# Fitting a minibinder to a UPF0102 protein

The target is F4X46_07545, a UPF0102 family protein from Chloroflexota, or possibly one domain of it. The binder is an 88-residue helical minibinder.

Target sequence: MRQTKEIGQRGERLARAYLRRQGYAILHSNWSCLDGELDIVARRAGSLVFVEVKTRRATNTEAALASINPKKRQRLLNAAYRYLHENGINPENPWRIDVIAIALAADGAATIAHVEDAFDW

Starting binder: PNYDPQEVFDLLEEPGNRAKAAYKAEDRGEILDTADEAIAIFERFGFSQSAEQARDLHRRIAAGEGGAAKEFLRLLKNALSYLRYLMQ

This is the structural model for those sequences.
Amino acid sequence: MRQTKEIGQRGERLARAYLRRQGYAILHSNWSCLDGELDIVARRAGSLVFVEVKTRRATNTEAALASINPKKRQRLLNAAYRYLHENGINPENPWRIDVIAIALAADGAATIAHVEDAFDW
Amino acid sequence: PNYDPQEVFDLLEEPGNRAKAAYKAEDRGEILDTADEAIAIFERFGFSQSAEQARDLHRRIAAGEGGAAKEFLRLLKNALSYLRYLMQ
């Protein structure tokens, strides 16, 4: 379990660095509630962006992107609405859920794929 | 809330499904029609920010602004998702 935690922490650090380079302001990291957790809460261009980070040992991001499932989607939605409520944010305000997939190769190389608005309704 | 989330969801779902289909078909006129319907629903039930956003998006879609139709779909998705959340 220690190795899996370290990989996830590296992925989240890479995702935050990527988001900052893309002009996002990071509001929270690893925000949690009883119903779920949000890896990154960010803001860009007047919209809140909840970012799920998926990190895998791989040479490309295909496997990380393929691992998105309906149960995780529902937990993310519930956590996002809880975040909006606890922070006094009108749910009519613009927001979206993005996925950042990170592939960590054996040689230390990292590949990042950013999927904006990753979940259909 | 001052409304029944199920009632609003039921009213908004049909134009929402049409908007998704119209987006895939690149049918700007149909997208604009669904935006008019959504605006009326948002106004009727007091979703003032969503109504204002939808009016702005209608204008931008009519003007041919790239990305505006996708923003409109996101507005509908967020509204439907929130209404569903309230019904849980």

The site on the target spans a helix (Arg73 to Arg82), a loop and strand (Asn90 to Ile97), and the tail (Asp117 to Trp121). Nothing here is measured in a lab: structures and outcomes are all computed. Each trial changes binder residues in the baseline, the best design so far.

## Along the target's helix

Trial 1. Binder Gln53 hydrogen-bonds to target Glu92's backbone, while Gln88 grazes target Gln74 and Asn78. Is Gln53 to Asp with Gln88 to Arg likely to harm binding?

Prediction: Yes, likely harmful. Arg88 gains a salt bridge to target Asp35 and a hydrogen bond to target Asn78. But Asp53 loses its bond and brings negative charge near Glu92, which may outweigh those gains.

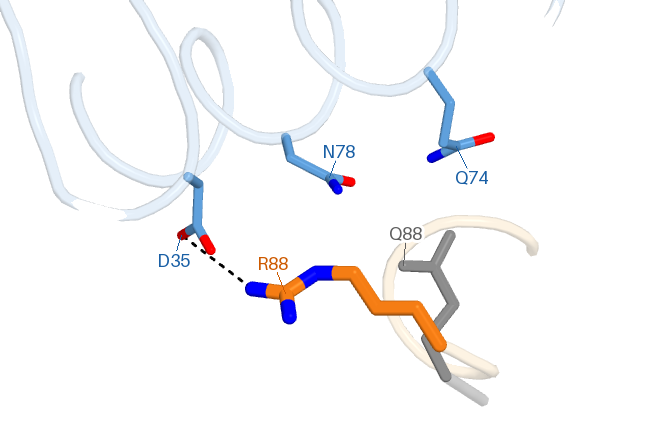
Gln88 to Arg near target Asp35, Gln74 and Asn78, with the old side chain gray, the new one orange and target residues blue. Dashes in these pictures mark polar contacts in a single prediction; the text follows the consensus of the predictions, so the two can differ.

Trial 2. Binder Tyr85, on helix 4, rests against target Tyr81. What's the outcome of Tyr85 to Phe with Gln88 to His?

Prediction: A large reduction in binding. Phe85 keeps that contact and adds target Asn78, while His88 finds no lasting partner. These contacts hardly explain the drop.

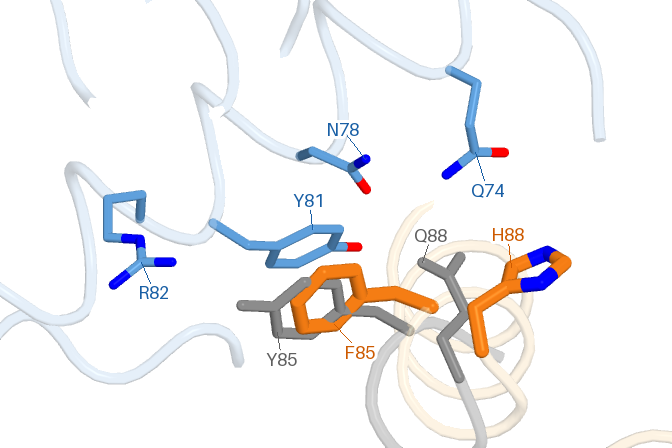
Tyr85 to Phe and Gln88 to His near target Gln74, Asn78 and Tyr81.

Trial 3. Binder Ser81, also on helix 4, hydrogen-bonds to target Tyr81, and Glu43 has no steady contact. Does Glu43 to Asp with Ser81 to Trp improve on the baseline?

Prediction: Yes, an improvement. Trp81 nestles against target Leu77, Trp95, Phe119 and Trp121, while Asp43 stays uninvolved. The large ring probably covers a hydrophobic patch that serine leaves bare. Both changes enter the baseline.

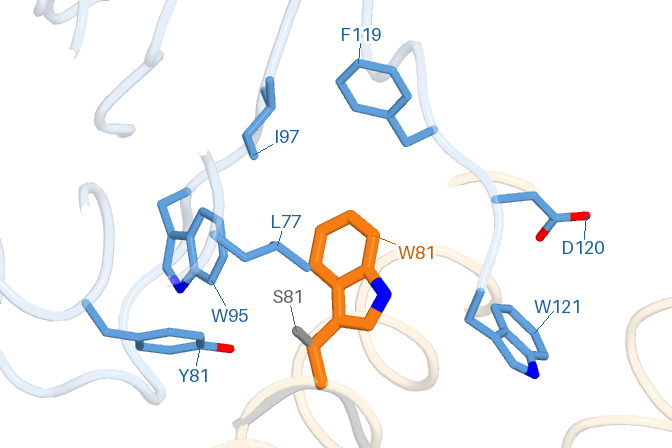
Ser81 to Trp among target Leu77, Trp95, Phe119 and Trp121.

## The target's loop and its neighbors

Trial 4. Binder Lys20 pairs with target Asp120, Gln49 hydrogen-bonds along the target's loop, Asn78 bonds to target Trp95's backbone, and Trp81 covers the patch. Would Lys20 to Arg, Gln49 to Ile, Asn78 to Arg and Trp81 to Tyr hurt the binder's grip?

Prediction: No, binding should hold steady. Arg20 loses the salt bridge and Ile49 the hydrogen bonds. Perhaps compensating, Arg78 bonds to target Asn93's backbone and the new tyrosine to the backbone of target Phe119 and Asp120. The baseline stays.

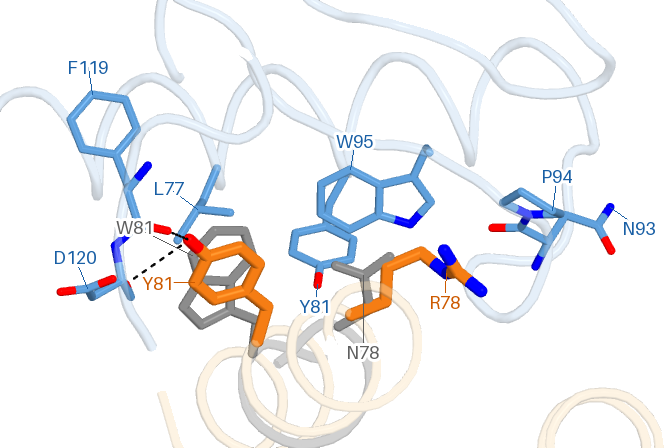
Trp81 to Tyr and Asn78 to Arg near target Asn93, Trp95, Phe119 and Asp120.

Trial 5. Binder Gln49 bonds to target Asn90, Glu92 and Asn93, and Gln53 to Glu92. Leu80 touches target Trp121, and Gln88 skims the target's helix. Weaker or stronger: Gln49 to Ala, Gln53 to Glu, Leu80 to Ile and Gln88 to Phe?

Prediction: Much weaker. Ala49 keeps only its Glu92 contacts, Glu53 loses its bond, Ile80 still meets Trp121, and Phe88 makes no steady contact. An acid near Glu92 is again a suspect, though it isn't tested alone.

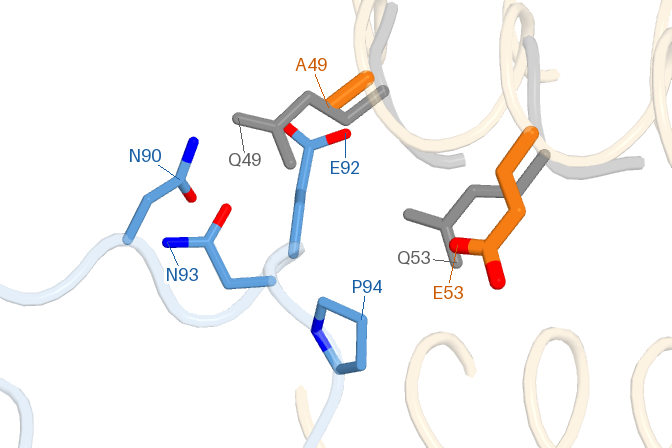
Gln49 to Ala and Gln53 to Glu beside target Asn90, Glu92 and Asn93.

Trial 6. The same two glutamines hold the target's loop from binder helix 3. True or false: Gln49 to His with Gln53 to Met strengthens binding.

Prediction: False; binding is essentially unchanged. His49 still bonds to target Glu92 and Asn93, and Met53 trades its hydrogen bond for contact with target Pro94. Neither glutamine seems essential, but the baseline stays.

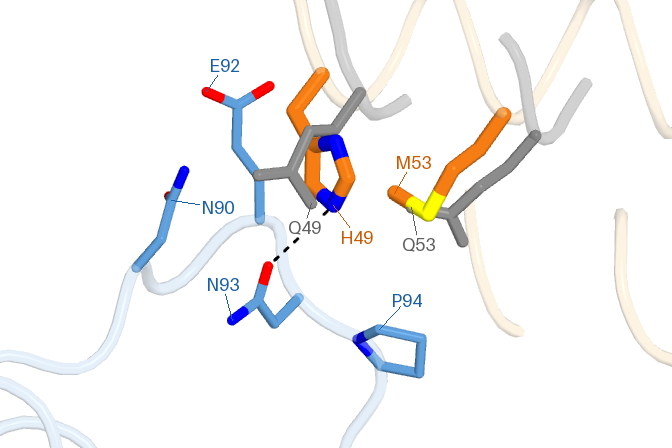
Gln49 to His and Gln53 to Met beside target Glu92, Asn93 and Pro94.

Trial 7. Binder Arg74 pairs with target Asp117 but lies close to the like-charged target Arg96. Gln49 holds the loop, while Glu14 and Arg84 lack steady contacts. Are Glu14 to Lys, Gln49 to Leu, Arg74 to Gly and Arg84 to Glu likely to be harmful?

Prediction: No, likely beneficial. Leu49 lies against target Glu92 and Asn93, keeping the backbone bond to Glu92. The other new residues have no steady partner. Relief of repulsion from Arg96 may help, but no single change can take the credit. All four are carried forward.

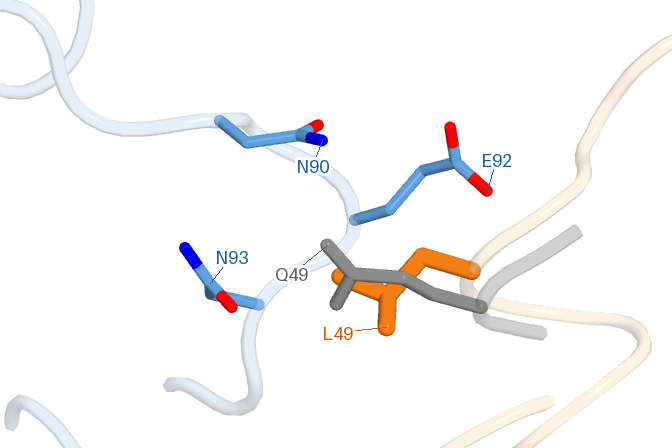
Gln49 to Leu beside target Asn90, Glu92 and Asn93.

Trial 8. Binder Gly16 brushes target Trp121, and binder Asn78 bonds to target Tyr81 and to Trp95's backbone. What's the outcome of Gly16 to Ala with Asn78 to Asp?

Prediction: A steep reduction, with no reliable placement of the binder. Asparagine and arginine, both tolerated at 78, can donate a side-chain hydrogen bond to the target's backbone. Aspartate cannot, which may be the problem, although Ala16 could contribute.

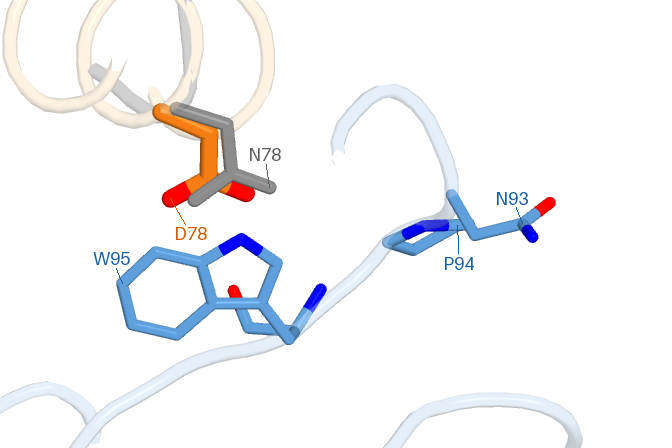
Asn78 to Asp, overlaid on the baseline pose near target Asn93, Pro94 and Trp95.

Trial 9. Binder Gln53 now only skims the target's loop, while Tyr82 lies against target Tyr81 and Pro91. Does Gln53 to Leu with Tyr82 to Leu beat the baseline?

Prediction: Yes, an improvement. Leu53 settles on target Pro94, Leu82 keeps the tyrosine's partners, and binder Tyr85 reaches target Leu77. Leucines plausibly suit these nonpolar proline rings, though Met53 also reaches Pro94 in trial 6 without a gain. Both changes join the baseline.

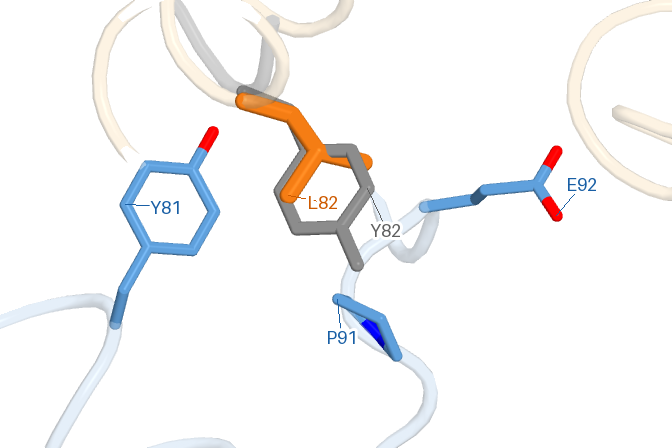
Tyr82 to Leu near target Tyr81, Pro91 and Glu92.

Trial 10. Binder Phe47 leans on target Glu92, and Leu73 on target Trp121. Would Phe47 to Arg with Leu73 to Ile hurt the grip?

Prediction: Yes, it would weaken binding greatly. Arg47 forms a salt bridge with Glu92 and Ile73 still touches Trp121. However, binder Leu49 and Lys20 lose hydrogen bonds to those same target residues, suggesting a disturbed fit that the new charge pair cannot repay.

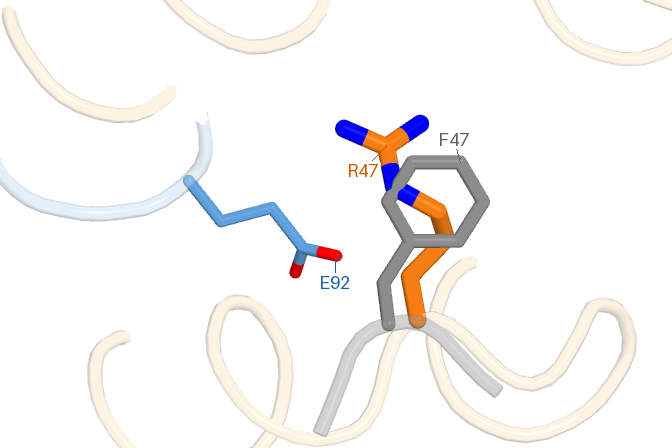
Phe47 to Arg beside target Glu92.

## Around the binder's helix 4

Trial 11. Binder Leu82 contacts target Tyr81 and Pro91, and Tyr85 covers target Leu77, Asn78 and Tyr81. Weaker or stronger: Leu82 to Val with Tyr85 to Gly?

Prediction: Far weaker, and the binding position becomes uncertain. Both replacements are smaller and less favorable in a helix, so packing and helix stability may both suffer.

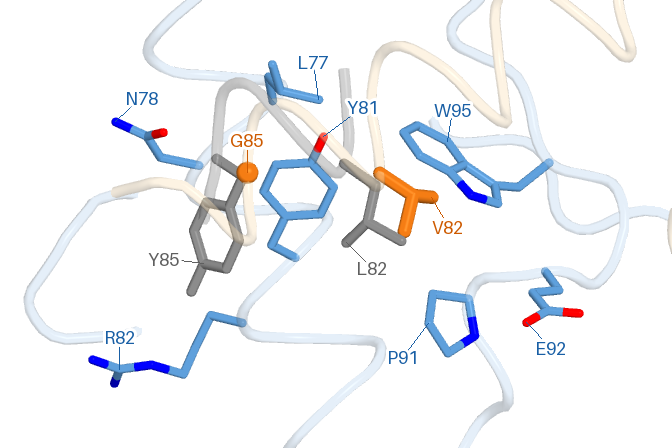
Leu82 to Val and Tyr85 to Gly, overlaid near target Leu77, Asn78, Tyr81 and Pro91.

Trial 12. Binder Asn78 still bonds to target Trp95's backbone, and Glu84 now pairs with target Arg73. True or false: Asn78 to Asp with Glu84 to Gln strengthens binding.

Prediction: False; binding gets much weaker, with no trustworthy complex. Aspartate at 78 again accompanies a collapse, adding weight to the donor explanation, though Gln84 also removes the charge facing Arg73.

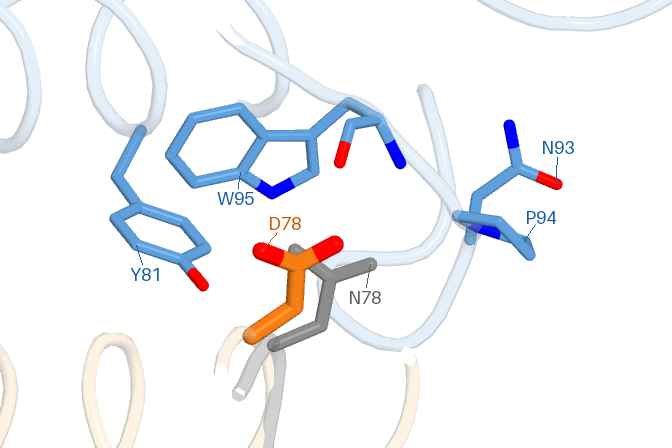
Asn78 to Asp, overlaid on the baseline pose near target Tyr81 and Trp95.

Trial 13. Binder Leu73 touches target Trp121 and Leu76 grazes it. Leu82 meets target Tyr81 and Pro91, and Gln88 now bonds to target Asn78. Are Leu73 to Ser, Leu76 to Met, Leu82 to Ala and Gln88 to Ser likely to be harmful?

Prediction: Yes, likely very harmful. The binder shifts. Ser73 and Met76 contact Trp121 and Ala82 meets target Pro91 and Trp95, but Ser88 loses its partner and binder Lys20 loses its polar links to the tail. The smaller side chains may no longer brace the original arrangement.

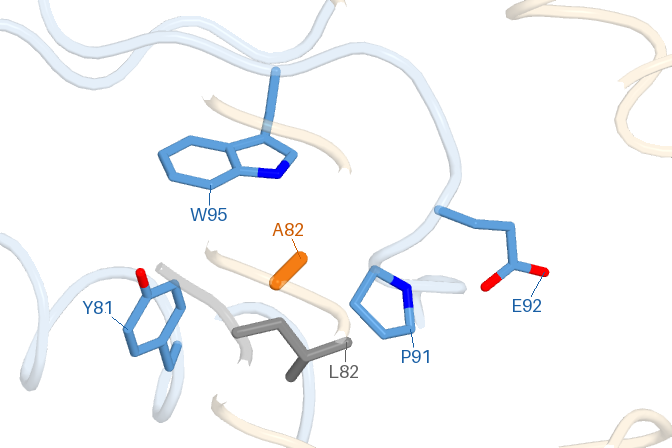
Leu82 to Ala near target Tyr81, Pro91 and Trp95.

## Across the target's loop, helix and tail

Trial 14. Binder Ser50 hydrogen-bonds to target Glu92, Leu73 touches target Trp121, Glu84 pairs with target Arg73, and Gln88 bonds to target Asn78. What's the outcome of Ser50 to Ile, Leu73 to Phe, Glu84 to Trp and Gln88 to Ile?

Prediction: A large reduction, leaving no dependable binding position. Hydrophobic bulk replaces polar side chains that have partners, probably costing bonds and causing crowding.

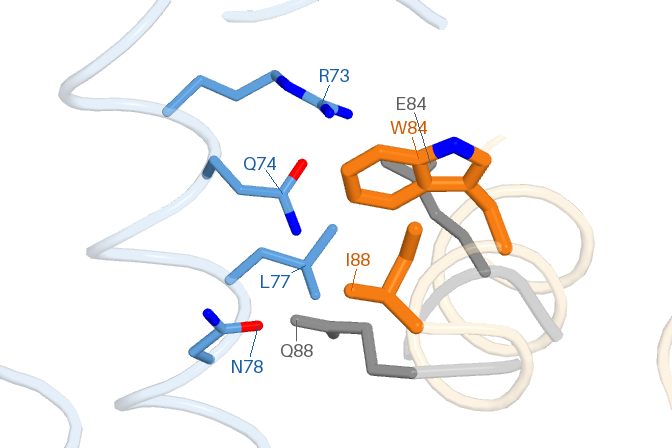
Gln88 to Ile and Glu84 to Trp, overlaid on the baseline pose near target Arg73, Gln74 and Asn78.

Trial 15. Binder Lys20 holds target Asp120 and Trp121, and Ser50 bonds to target Glu92 through both backbone and side chain. Is Lys20 to Met with Ser50 to Pro an improvement?

Prediction: No, a big step backward, and the model cannot place the binder confidently. Methionine lacks lysine's charge, and proline has neither a hydroxyl nor a backbone NH to offer Glu92. Either loss could be responsible.

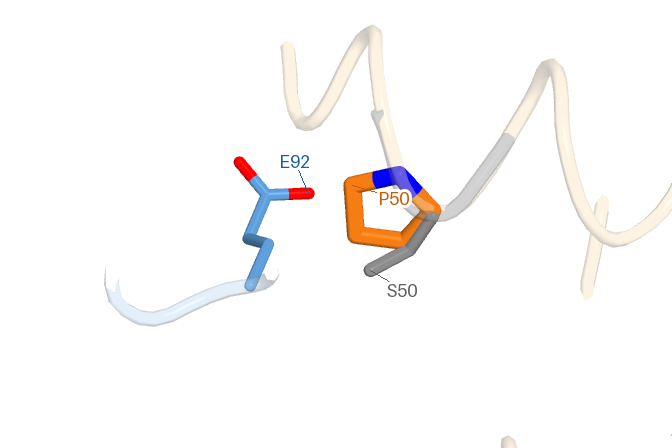
Ser50 to Pro, overlaid on the baseline pose beside target Glu92.

Trial 16. Binder Gly46 brushes target Glu92, while Trp81 contacts target Arg73, Leu77, Trp95, Ile97 and Phe119. Would Gly46 to Ala with Trp81 to Tyr hurt the grip?

Prediction: No, binding should hold steady. Ala46 remains marginal. The tyrosine covers much of the same patch and bonds to target Asp120's backbone, so either ring appears to serve. The baseline keeps tryptophan.

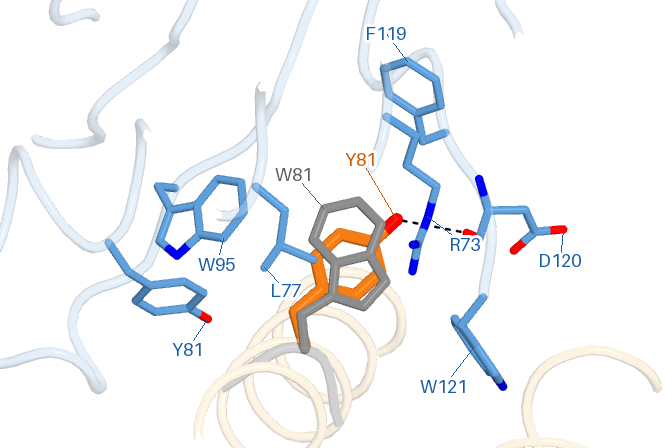
Trp81 to Tyr among target Arg73, Leu77, Tyr81, Trp95 and Asp120.

Trial 17. Binder Lys20 holds the target's tail, Leu49 its loop, and Glu84 and Tyr85 its helix. Weaker or stronger: Lys20 to Arg, Leu49 to Ile, Glu84 to Ser and Tyr85 to Asn?

Prediction: Much weaker, with no convincing placement. Arg20 and Ile49 are tolerated in trial 4, so suspicion falls on losing the charge at 84 and the ring at 85.

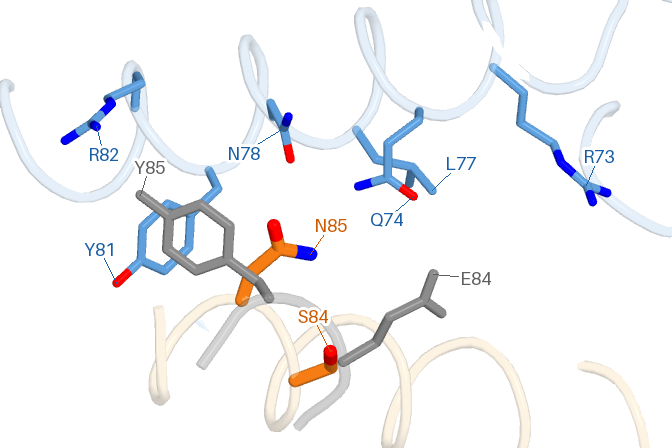
Tyr85 to Asn and Glu84 to Ser, overlaid on the baseline pose near target Arg73, Leu77 and Tyr81.

## What this target wants

The best design carries the changes from trials 3, 7 and 9. It is predicted to bind far better than the start, with a confidently modelled interface.

Final binder: PNYDPQEVFDLLEKPGNRAKAAYKAEDRGEILDTADEAIAIFDRFGFSLSAELARDLHRRIAAGEGGAAKEFLGLLKNALWLLEYLMQ

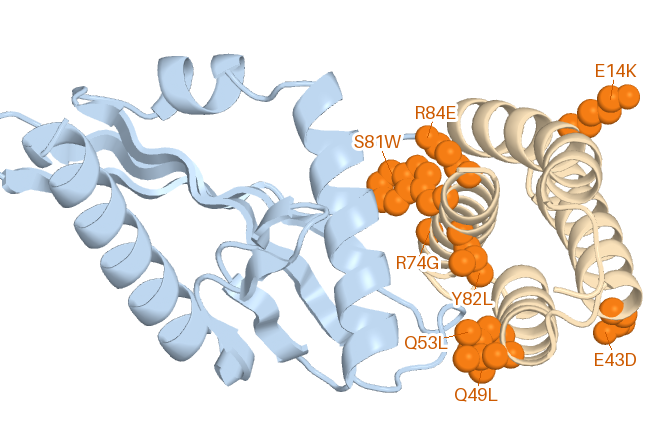
The final complex, with the target pale blue, the binder pale orange and side chains that differ from the start as orange spheres.

Because changes come in groups, individual roles are inferences. The predictions favor a large aromatic, tryptophan or tyrosine, at binder position 81, over target Leu77 and Trp95. Nearby they favor Leu82 and Tyr85 against target Tyr81, Glu84 opposite target Arg73, and a hydrogen-bond donor at 78 facing the target's backbone.

At the target's loop, they favor binder Phe47 and Ser50 beside Glu92, with leucines at 49 and 53. At the tail, binder Lys20 and Lys77 pair with target Asp120 and Asp117 respectively, while binder Leu73 and Leu80 pack against target Trp121.

They argue against acids at binder positions 53 and 78, isoleucine or proline at 50, and very small side chains at 82 or 85. An added salt bridge is no guarantee of better predicted binding when the surrounding fit suffers.